Researcher: The target is immunity protein 8 of a polymorphic toxin system from Nocardiopsaceae, and the binder is a nanobody.

Target sequence: MSTFVIEKFTPEIHTLIIAPAGVCPDMRERWSYELFCDDRLIFAGSDLGSPSGVTEDEVAAHALLWLTLQPGDTDEEYFADYTPDQRAWCAENAETLSMCLYDENGSDVMDLSPYRVED

Starting nanobody: QVQLVESGGGLVQPRGSLRLSCAASGFTFRISDVSWYRQAPGKEREMVSTIFVFFNETNYSDSVKGRFTISRDNAKNTVYLHMNSLKPEDTAVYYCNANLRGGSPWGQGTQVTVSS

Co-folded model of the target and the binder:
């Protein structure tokens, strides 16, 4: 289990928690994730997939990319299962928080190790 | 609306080749993982291959490794499955599916039949 605290980009503090959640029969490793905005849980799930041999820091970057996806103008069905709170969070925070996925040159950041909290 | 449409199946002789296409729309294709599955009559649907975008990797089931290649074309919003050295055991309906949060619908699939 790894915890990532993002105090940058938004006024709120975002906490992302990643843990192993088993292996699927379809040859994917599976991960659980929880994303908090301050103390409020926004997203939780256990359906994030990866190949074998990846680190939790890399999985965290993948999870954040997944969770900060913005619906297109016509993607209503993709986000149909979002609660009103999740939709509001996306509208207010997702684009700004996703900035942590890029360096100052606009290149993708492949892990969130800078935000990892040491125990 | 999320949509994935499979095409390119057909009848082929053993040791032949086919290329399947999976045309995608209604989601952010360029960052979405896509998997090919297949289902033979009377059997459960099984995973064949996955292309992982974030991790820049491809995975294959043992039964197809070395014979099948998965690829993607972001400009066409399409994932391909190039199948070589086909065997009668590869006979199935082939489906693609995106690994989207909350899942994606299944299409009709495309039939591949390998017979002597």
């Amino acid at each position: 289990m790894s915890t990532f605290v993002i105090e940058k980009f938004t006024p709120e503090i975002h906490t992302l928690i990643i843990a192993p959640a088993g292996v699927c029969p379809d040859m994917r490793e599976r991960w659980s994730y929880e994303l908090f905005c301050d103390d409020r849980l926004i997203f939780a799930g256990s359906d994030l997939g990866s190949p074998s041999g990846v680190t939790e820091d890399e999985v965290a970057a993948h999870a954040l990319l997944w969770l900060t996806l913005q619906p297109g103008d016509t993607d209503e069905e993709y986000f149909a299962d979002y609660t009103p709170d999740q939709r509001a969070w996306c509208a207010e925070n997702a684009e700004t928080l996703s900035m942590c996925l890029y360096d100052e040159n606009g290149s993708d950041v492949m892990d969130l190790s800078p935000y990892r909290v040491e125990d | 609306q999320v949509q994935l449409v499979e095409s390119g199946g057909g009848l082929v002789q053993p040791r032949g080749s086919l290329r399947l296409s999976c045309a995608a729309s209604g989601f952010t294709f360029r960052i979405s993982d896509v998997s090919w599955y297949r289902q033979a009559p009377g059997k459960e649907r099984e995973m064949v291959s996955t292309i992982f975008v974030f991790f820049n990797e491809t995975n294959y089931s043992d039964s197809v490794k070395g014979r099948f290649t998965i690829s993607r074309d972001n400009a066409k919003n399409t994932v391909y499955l190039h199948m070589n050295s086909l065997k009668p055991e590869d006979t199935a309906v082939y489906y693609c599916n995106a690994n989207l949060r909350g899942g994606s619908p299944w299409g009709q699939g495309t039939q591949v039949t390998v017979s002597s």

Numbering runs sequentially along each chain and follows no antibody scheme. What is the site like?

Modeller: It combines a helical surface around target His62, Leu65 and Trp66 with strand residues such as Arg28 and loop residues such as Pro51. The nanobody's CDR1 loop rests on target Leu69, CDR2 lies against Pro51 and His62, and CDR3 reaches Trp66. All structures and binding changes here are computed, and none has been checked by measurement.

Researcher: What does Phe54Tyr in CDR2 do?

Modeller: Predicted binding is about unchanged, so Phe54 stays. Either ring lies against target Ala61 and His62, while tyrosine trades Met110 for Glu58 and Val109. The extra hydroxyl seems tolerated without adding much.

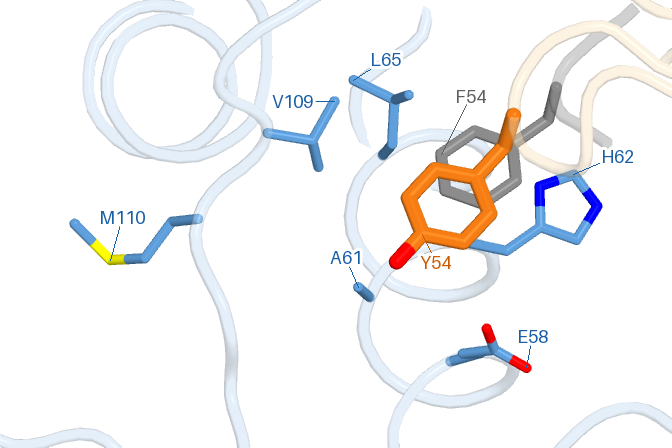
Phe54Tyr near target Ala61, His62 and Met110, with the old side chain gray, the new one orange and target residues blue. Dashes in these pictures mark polar contacts in a single prediction; the text follows the consensus of the predictions, so the two can differ.

Researcher: And Phe27Met in CDR1 with Phe55Pro in CDR2?

Modeller: That design is predicted to bind more weakly and is dropped. Phe55 covers target Ser50, Pro51, Val54, Glu58, Val59 and His62; proline keeps only Val54, and the nanobody shifts. Binder position 27 only grazes the target either way, so the missing ring is the likelier cause, though it is not isolated.

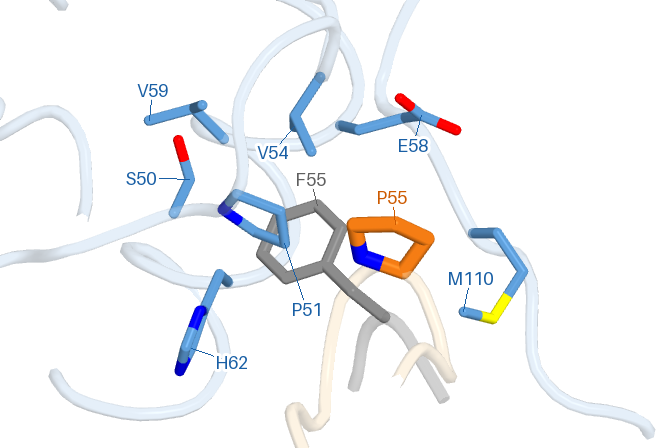
Phe55Pro beside target Pro51, Val54 and His62.

Researcher: What about Phe55Tyr, with Arg101Lys and Gly102Leu in CDR3?

Modeller: Together they are predicted to strengthen binding, and all three carry forward. Tyr55 retains most of the ring's packing and adds a hydrogen bond to target His62. Lys101 keeps target Trp66 and exchanges Tyr82 for Tyr33 and Leu67. Leu102, where glycine offered almost nothing, takes over target Tyr82. Any of these could contribute.

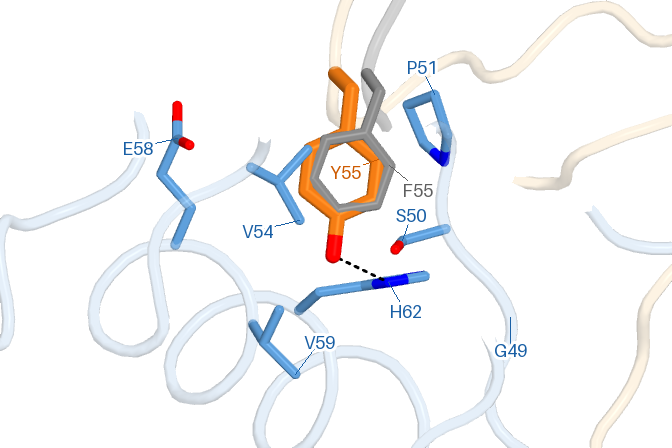
Phe55Tyr with target Ser50, Pro51 and His62.

Researcher: How do Phe54Gly and the CDR3 replacement Leu100Trp fare?

Modeller: The pair scores far below the best design so far and is discarded. No reliable bound arrangement emerges, so contacts cannot explain it. Glycine removes the ring that lay against target Ala61, His62, Leu65 and Val109, and tryptophan adds bulk where leucine skimmed target Trp66 and Leu69. Either might be disruptive.

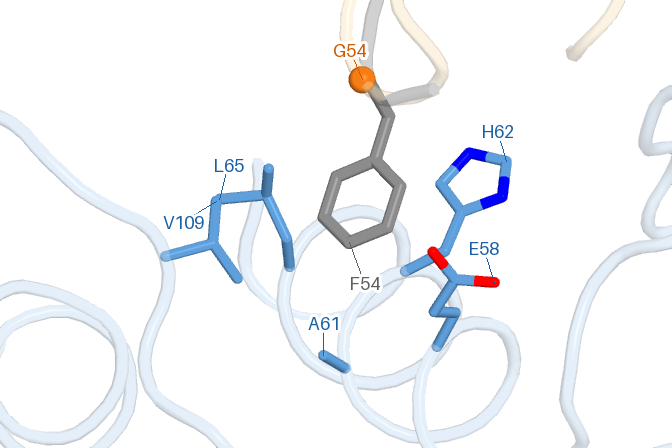
Phe54Gly laid onto the earlier design's pose, near target Ala61, His62 and Leu65.

Researcher: What happens with Lys101Ile alone?

Modeller: It scores about level, and Lys101 remains. Isoleucine still meets target Tyr33 and Trp66, with Leu48 replacing Leu67, while binder Leu102 loses target Tyr82. This suggests that the positive charge is dispensable in this design.

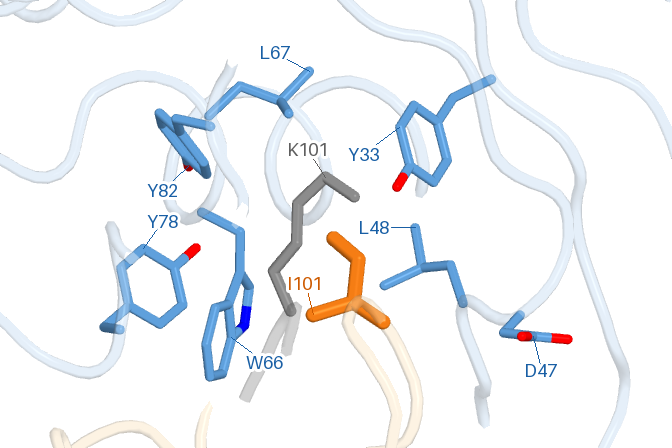
Lys101Ile among target Tyr33, Leu48, Trp66 and Leu67.

Researcher: And Phe52Arg in CDR2?

Modeller: It is predicted to weaken binding, so Phe52 is kept. The ring's packing against target Ser50 and Pro51 gives way to a positive side chain close to target Arg28. The nanobody moves, and although its Arg30 gains a salt bridge to target Asp108, repulsion and lost packing probably outweigh that.

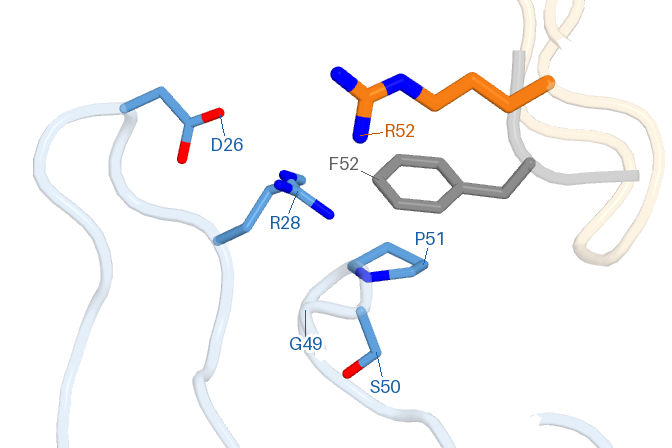
Phe52Arg near target Arg28, Ser50 and Pro51.

Researcher: What about Tyr55Phe with Lys101Gly?

Modeller: This design scores below the best so far, and neither replacement is kept. Phenylalanine still packs but cannot make the hydroxyl's hydrogen bond to target His62. Glycine gives up target Tyr33, Trp66 and Leu67, and the binder settles differently. Both losses are plausible causes.

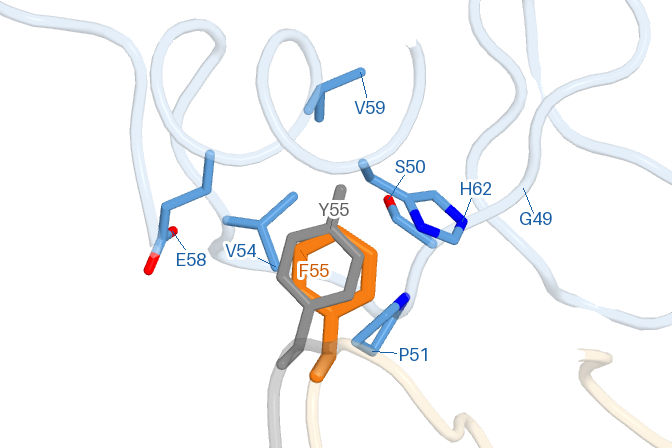
Tyr55Phe beside target Pro51, Val59 and His62.

Researcher: What does Ile31Gly in CDR1 do?

Modeller: The design is predicted to bind more tightly and becomes the best so far. Isoleucine's contacts with target Leu65 and Leu69 disappear, but the glycine backbone hydrogen-bonds to target His62. Neighbouring binder Arg30 gains a salt bridge to target Asp108, plus packing and a hydrogen bond with Tyr102. Removing the side chain may let the loop sit closer.

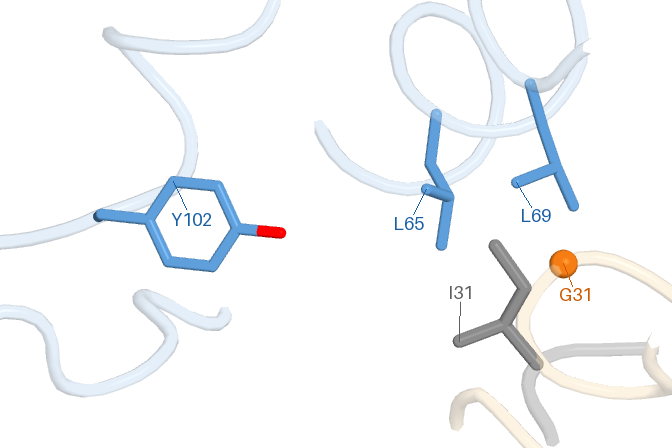
Ile31Gly with target Leu65, Leu69 and Tyr102.

Researcher: And Gly26Val in CDR1 with Tyr55Leu?

Modeller: They are predicted to weaken binding greatly and are set aside. The nanobody cannot be placed with confidence, so any reason is tentative. Leucine lacks both the flat ring and the hydroxyl that bonds to target His62, while valine might restrict a loop where glycine hardly met the target.

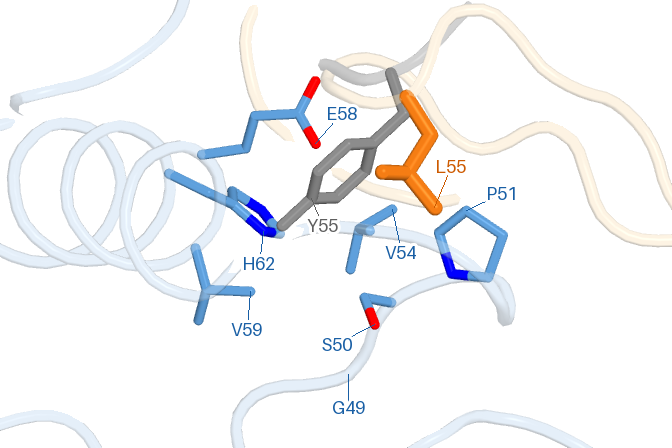
Tyr55Leu overlaid on the earlier design's pose, beside target Pro51, Val54 and His62.

Researcher: How about Gly26Lys, Phe54Leu and Leu102Ile together?

Modeller: That combination scores far below the best design so far and is dropped. Lys26 gains a backbone hydrogen bond with target Thr74 and touches Asp75. However, Leu54 loses target Ala61 and Leu65, and Ile102 keeps target Tyr78 but loses Tyr82. Thinner hydrophobic packing in two places may be responsible, though losing the flexible glycine could also matter.

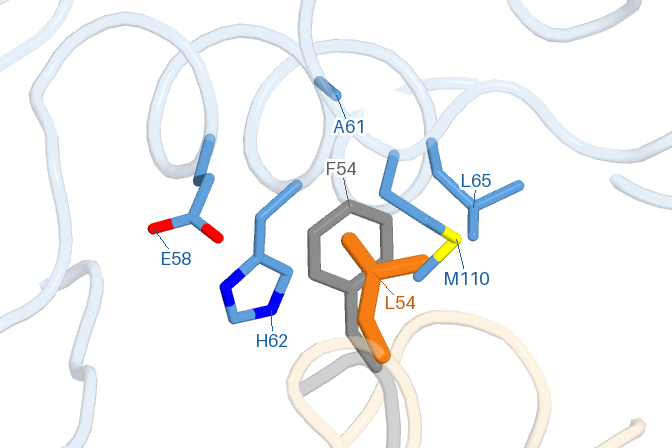
Phe54Leu among target Ala61, His62, Leu65 and Met110.

Researcher: And Gly26Phe with Lys101Leu?

Modeller: The design is predicted to bind more weakly, so neither carries forward. Phe26 only brushes the target, as glycine did. Leu101 retains lysine's packing partners and adds target Phe43, but loses a hydrogen bond to Tyr33. Since isoleucine was tolerated there earlier, the contacts do not clearly explain the decline.

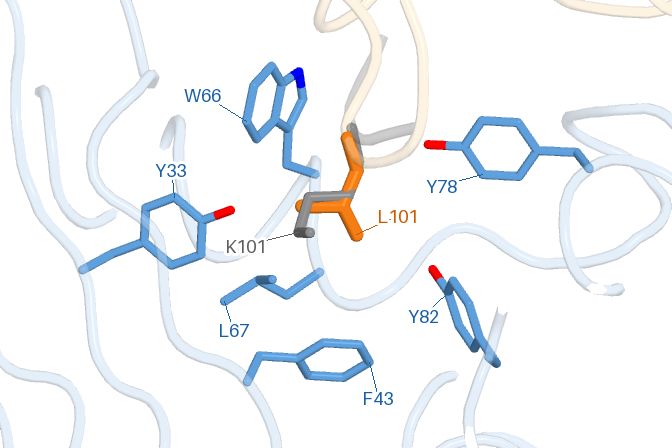
Lys101Leu near target Tyr33, Phe43 and Trp66.

Researcher: What comes of Arg30Leu, Gly31Val and Tyr55Trp?

Modeller: They score below the best design so far and are not adopted. Leu30 has no stable contact, forfeiting target Leu65, Tyr102 and the Asp108 salt bridge. Val31 touches target Leu65 and Leu69 but lacks the backbone bond to His62. Trp55 hydrogen-bonds to target Glu58 instead of His62. Added hydrophobic bulk apparently fails to make up for those polar links.

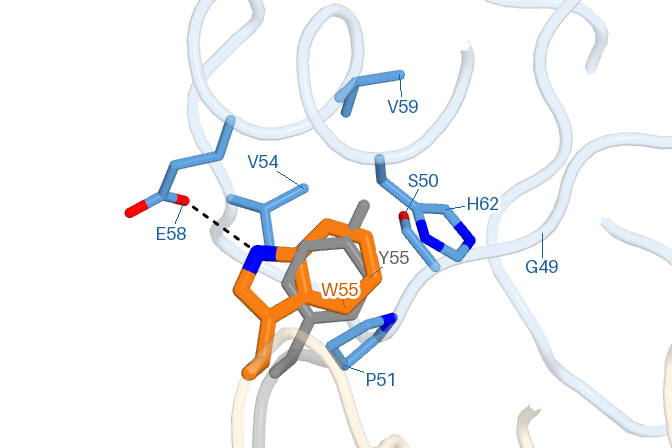
Tyr55Trp with target Pro51, Glu58 and His62.

Researcher: What about Asp33Glu in CDR1 and Glu57Asp in CDR2?

Modeller: This pair is predicted to strengthen binding, and both are kept. Glu33 preserves the salt bridge to target Arg28, and Asp57 still touches target Pro51. Elsewhere, binder Thr28 gains target Leu65, while binder Arg30 leaves target Tyr102 for packing on Asp108 and a bond to the Val109 backbone. The altered lengths may adjust the fit, but the local contacts reveal no clear cause.

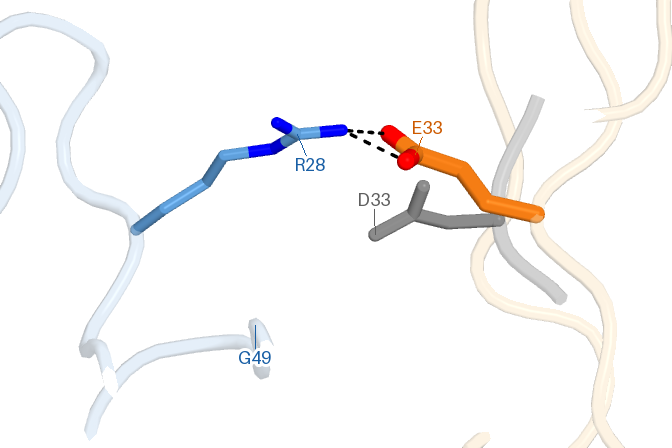
Asp33Glu beside target Arg28 and Gly49.

Researcher: What does Leu100Arg do?

Modeller: The design is predicted to bind much more weakly and is discarded. Leucine only skims target Trp66 and Tyr78, whereas arginine lies against Tyr78, yet the contacts just gained by binder Thr28 and Arg30 vanish. Placing a charge by this aromatic surface without a salt bridge may be costly.

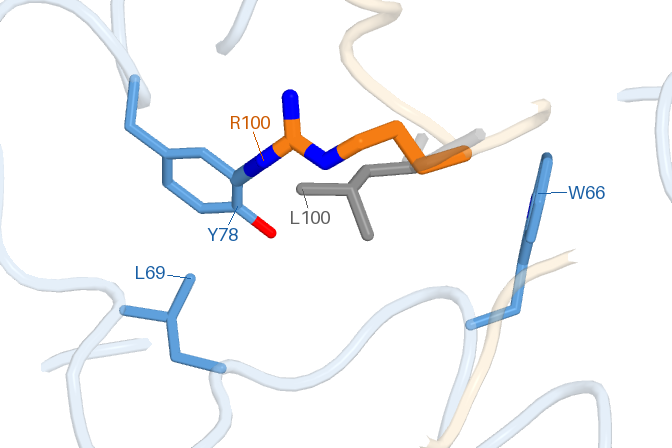
Leu100Arg near target Trp66, Leu69 and Tyr78.

Researcher: And Gly31Leu, Glu33Asp and Phe54Tyr?

Modeller: They score far below the best design so far, which stays in place. Leu31 reaches target Leu65 and Leu69 but loses the backbone bond to His62, Asp33 no longer holds target Arg28, and the nanobody shifts. Tyr54 keeps most of the ring's contacts and was neutral alone earlier, so suspicion falls on the CDR1 replacements.

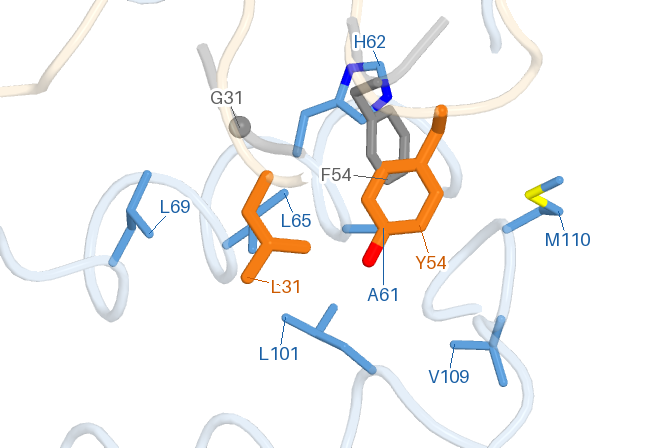
Phe54Tyr and Gly31Leu with target His62, Leu65, Leu69 and Met110.

Researcher: What does Leu100Met do?

Modeller: It is predicted to strengthen binding and carries forward. Methionine settles against target Tyr78, which leucine scarcely reached. Arginine reached that ring too, so the benefit probably depends on a flexible side chain that is also uncharged and hydrophobic.

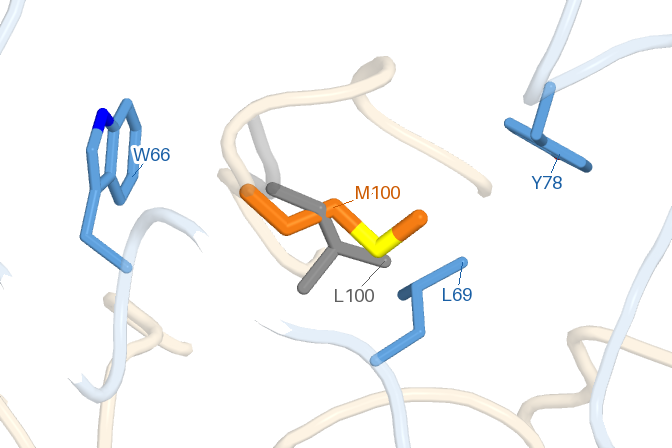
Leu100Met near target Trp66, Leu69 and Tyr78.

Researcher: How about Gly26Lys, Phe54Tyr and Tyr55Thr?

Modeller: That design is predicted to bind far more weakly and is dropped. There is no dependable model of its complex from which to read contacts. Threonine is probably too short to span target Pro51 and His62 as tyrosine does, but the other replacements may share the blame.

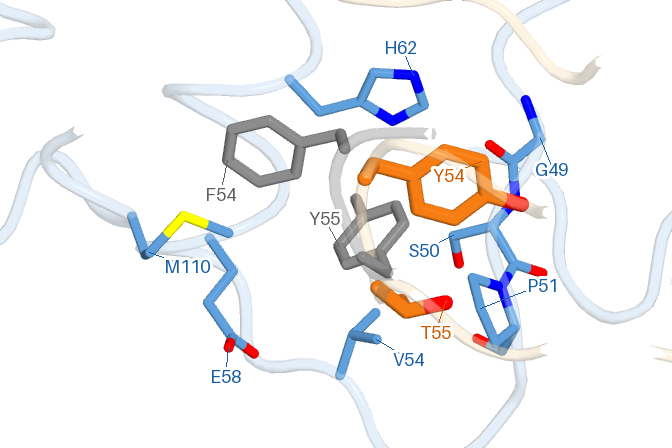
Phe54Tyr and Tyr55Thr laid onto the earlier design's pose, near target Pro51, His62 and Met110.

Researcher: And Arg30Lys?

Modeller: It scores below the best design so far, so Arg30 stays. Lysine keeps target Leu65 but loses the Asp108 salt bridge, and binder Asn74 loses its hydrogen bond to that aspartate. Binder Thr28 also leaves target Leu65. Charge alone seems insufficient; arginine's reach and broad guanidinium group probably matter.

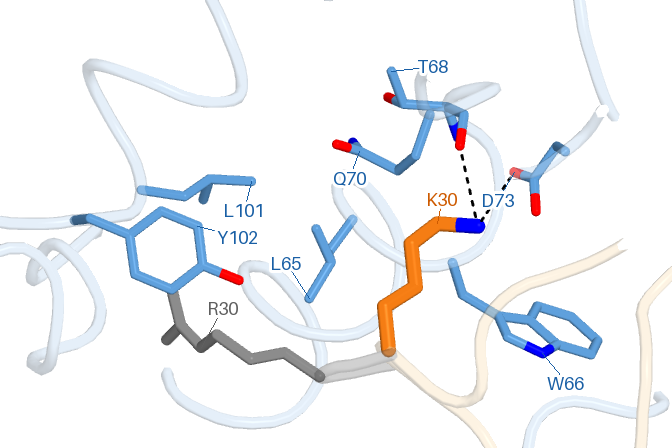
Arg30Lys with target Leu65, Trp66 and Tyr102.

Researcher: Which design is best overall?

Modeller: The one carrying Ile31Gly, Asp33Glu, Phe55Tyr, Glu57Asp, Leu100Met, Arg101Lys and Gly102Leu. It is predicted to bind much more tightly than the starting nanobody, and its interface is modelled with confidence.

Final sequence: QVQLVESGGGLVQPRGSLRLSCAASGFTFRGSEVSWYRQAPGKEREMVSTIFVFYNDTNYSDSVKGRFTISRDNAKNTVYLHMNSLKPEDTAVYYCNANMKLGSPWGQGTQVTVSS

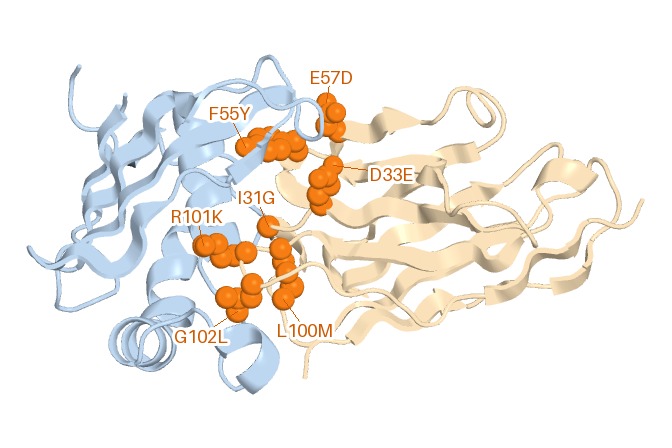
The whole final complex, with the target pale blue, the binder pale orange and side chains that differ from the start as orange spheres.

Researcher: What does this target want from a binder?

Modeller: The predictions favor an aromatic CDR2: Phe52 against target Ser50 and Pro51, Phe54 over target Ala61, His62 and Leu65, and Tyr55 hydrogen-bonded to target His62. Nearby, target Arg28 suits an acidic partner, which is binder Asp57 in the final model.

In CDR1, they favor Arg30 for its salt bridge to target Asp108, and Gly31, whose backbone reaches target His62. In CDR3, they favor Met100 against target Tyr78, Leu102 against target Tyr78 and Tyr82, and a side chain at 101 that can lie on target Trp66, such as lysine or isoleucine.

The clearest things to avoid are arginine at binder positions 52 and 100 and lysine at 30, each predicted to weaken binding alone. Designs that remove the ring at 54 or 55, replace Gly26 or put valine or leucine at 31 also score lower, although those replacements always come with others.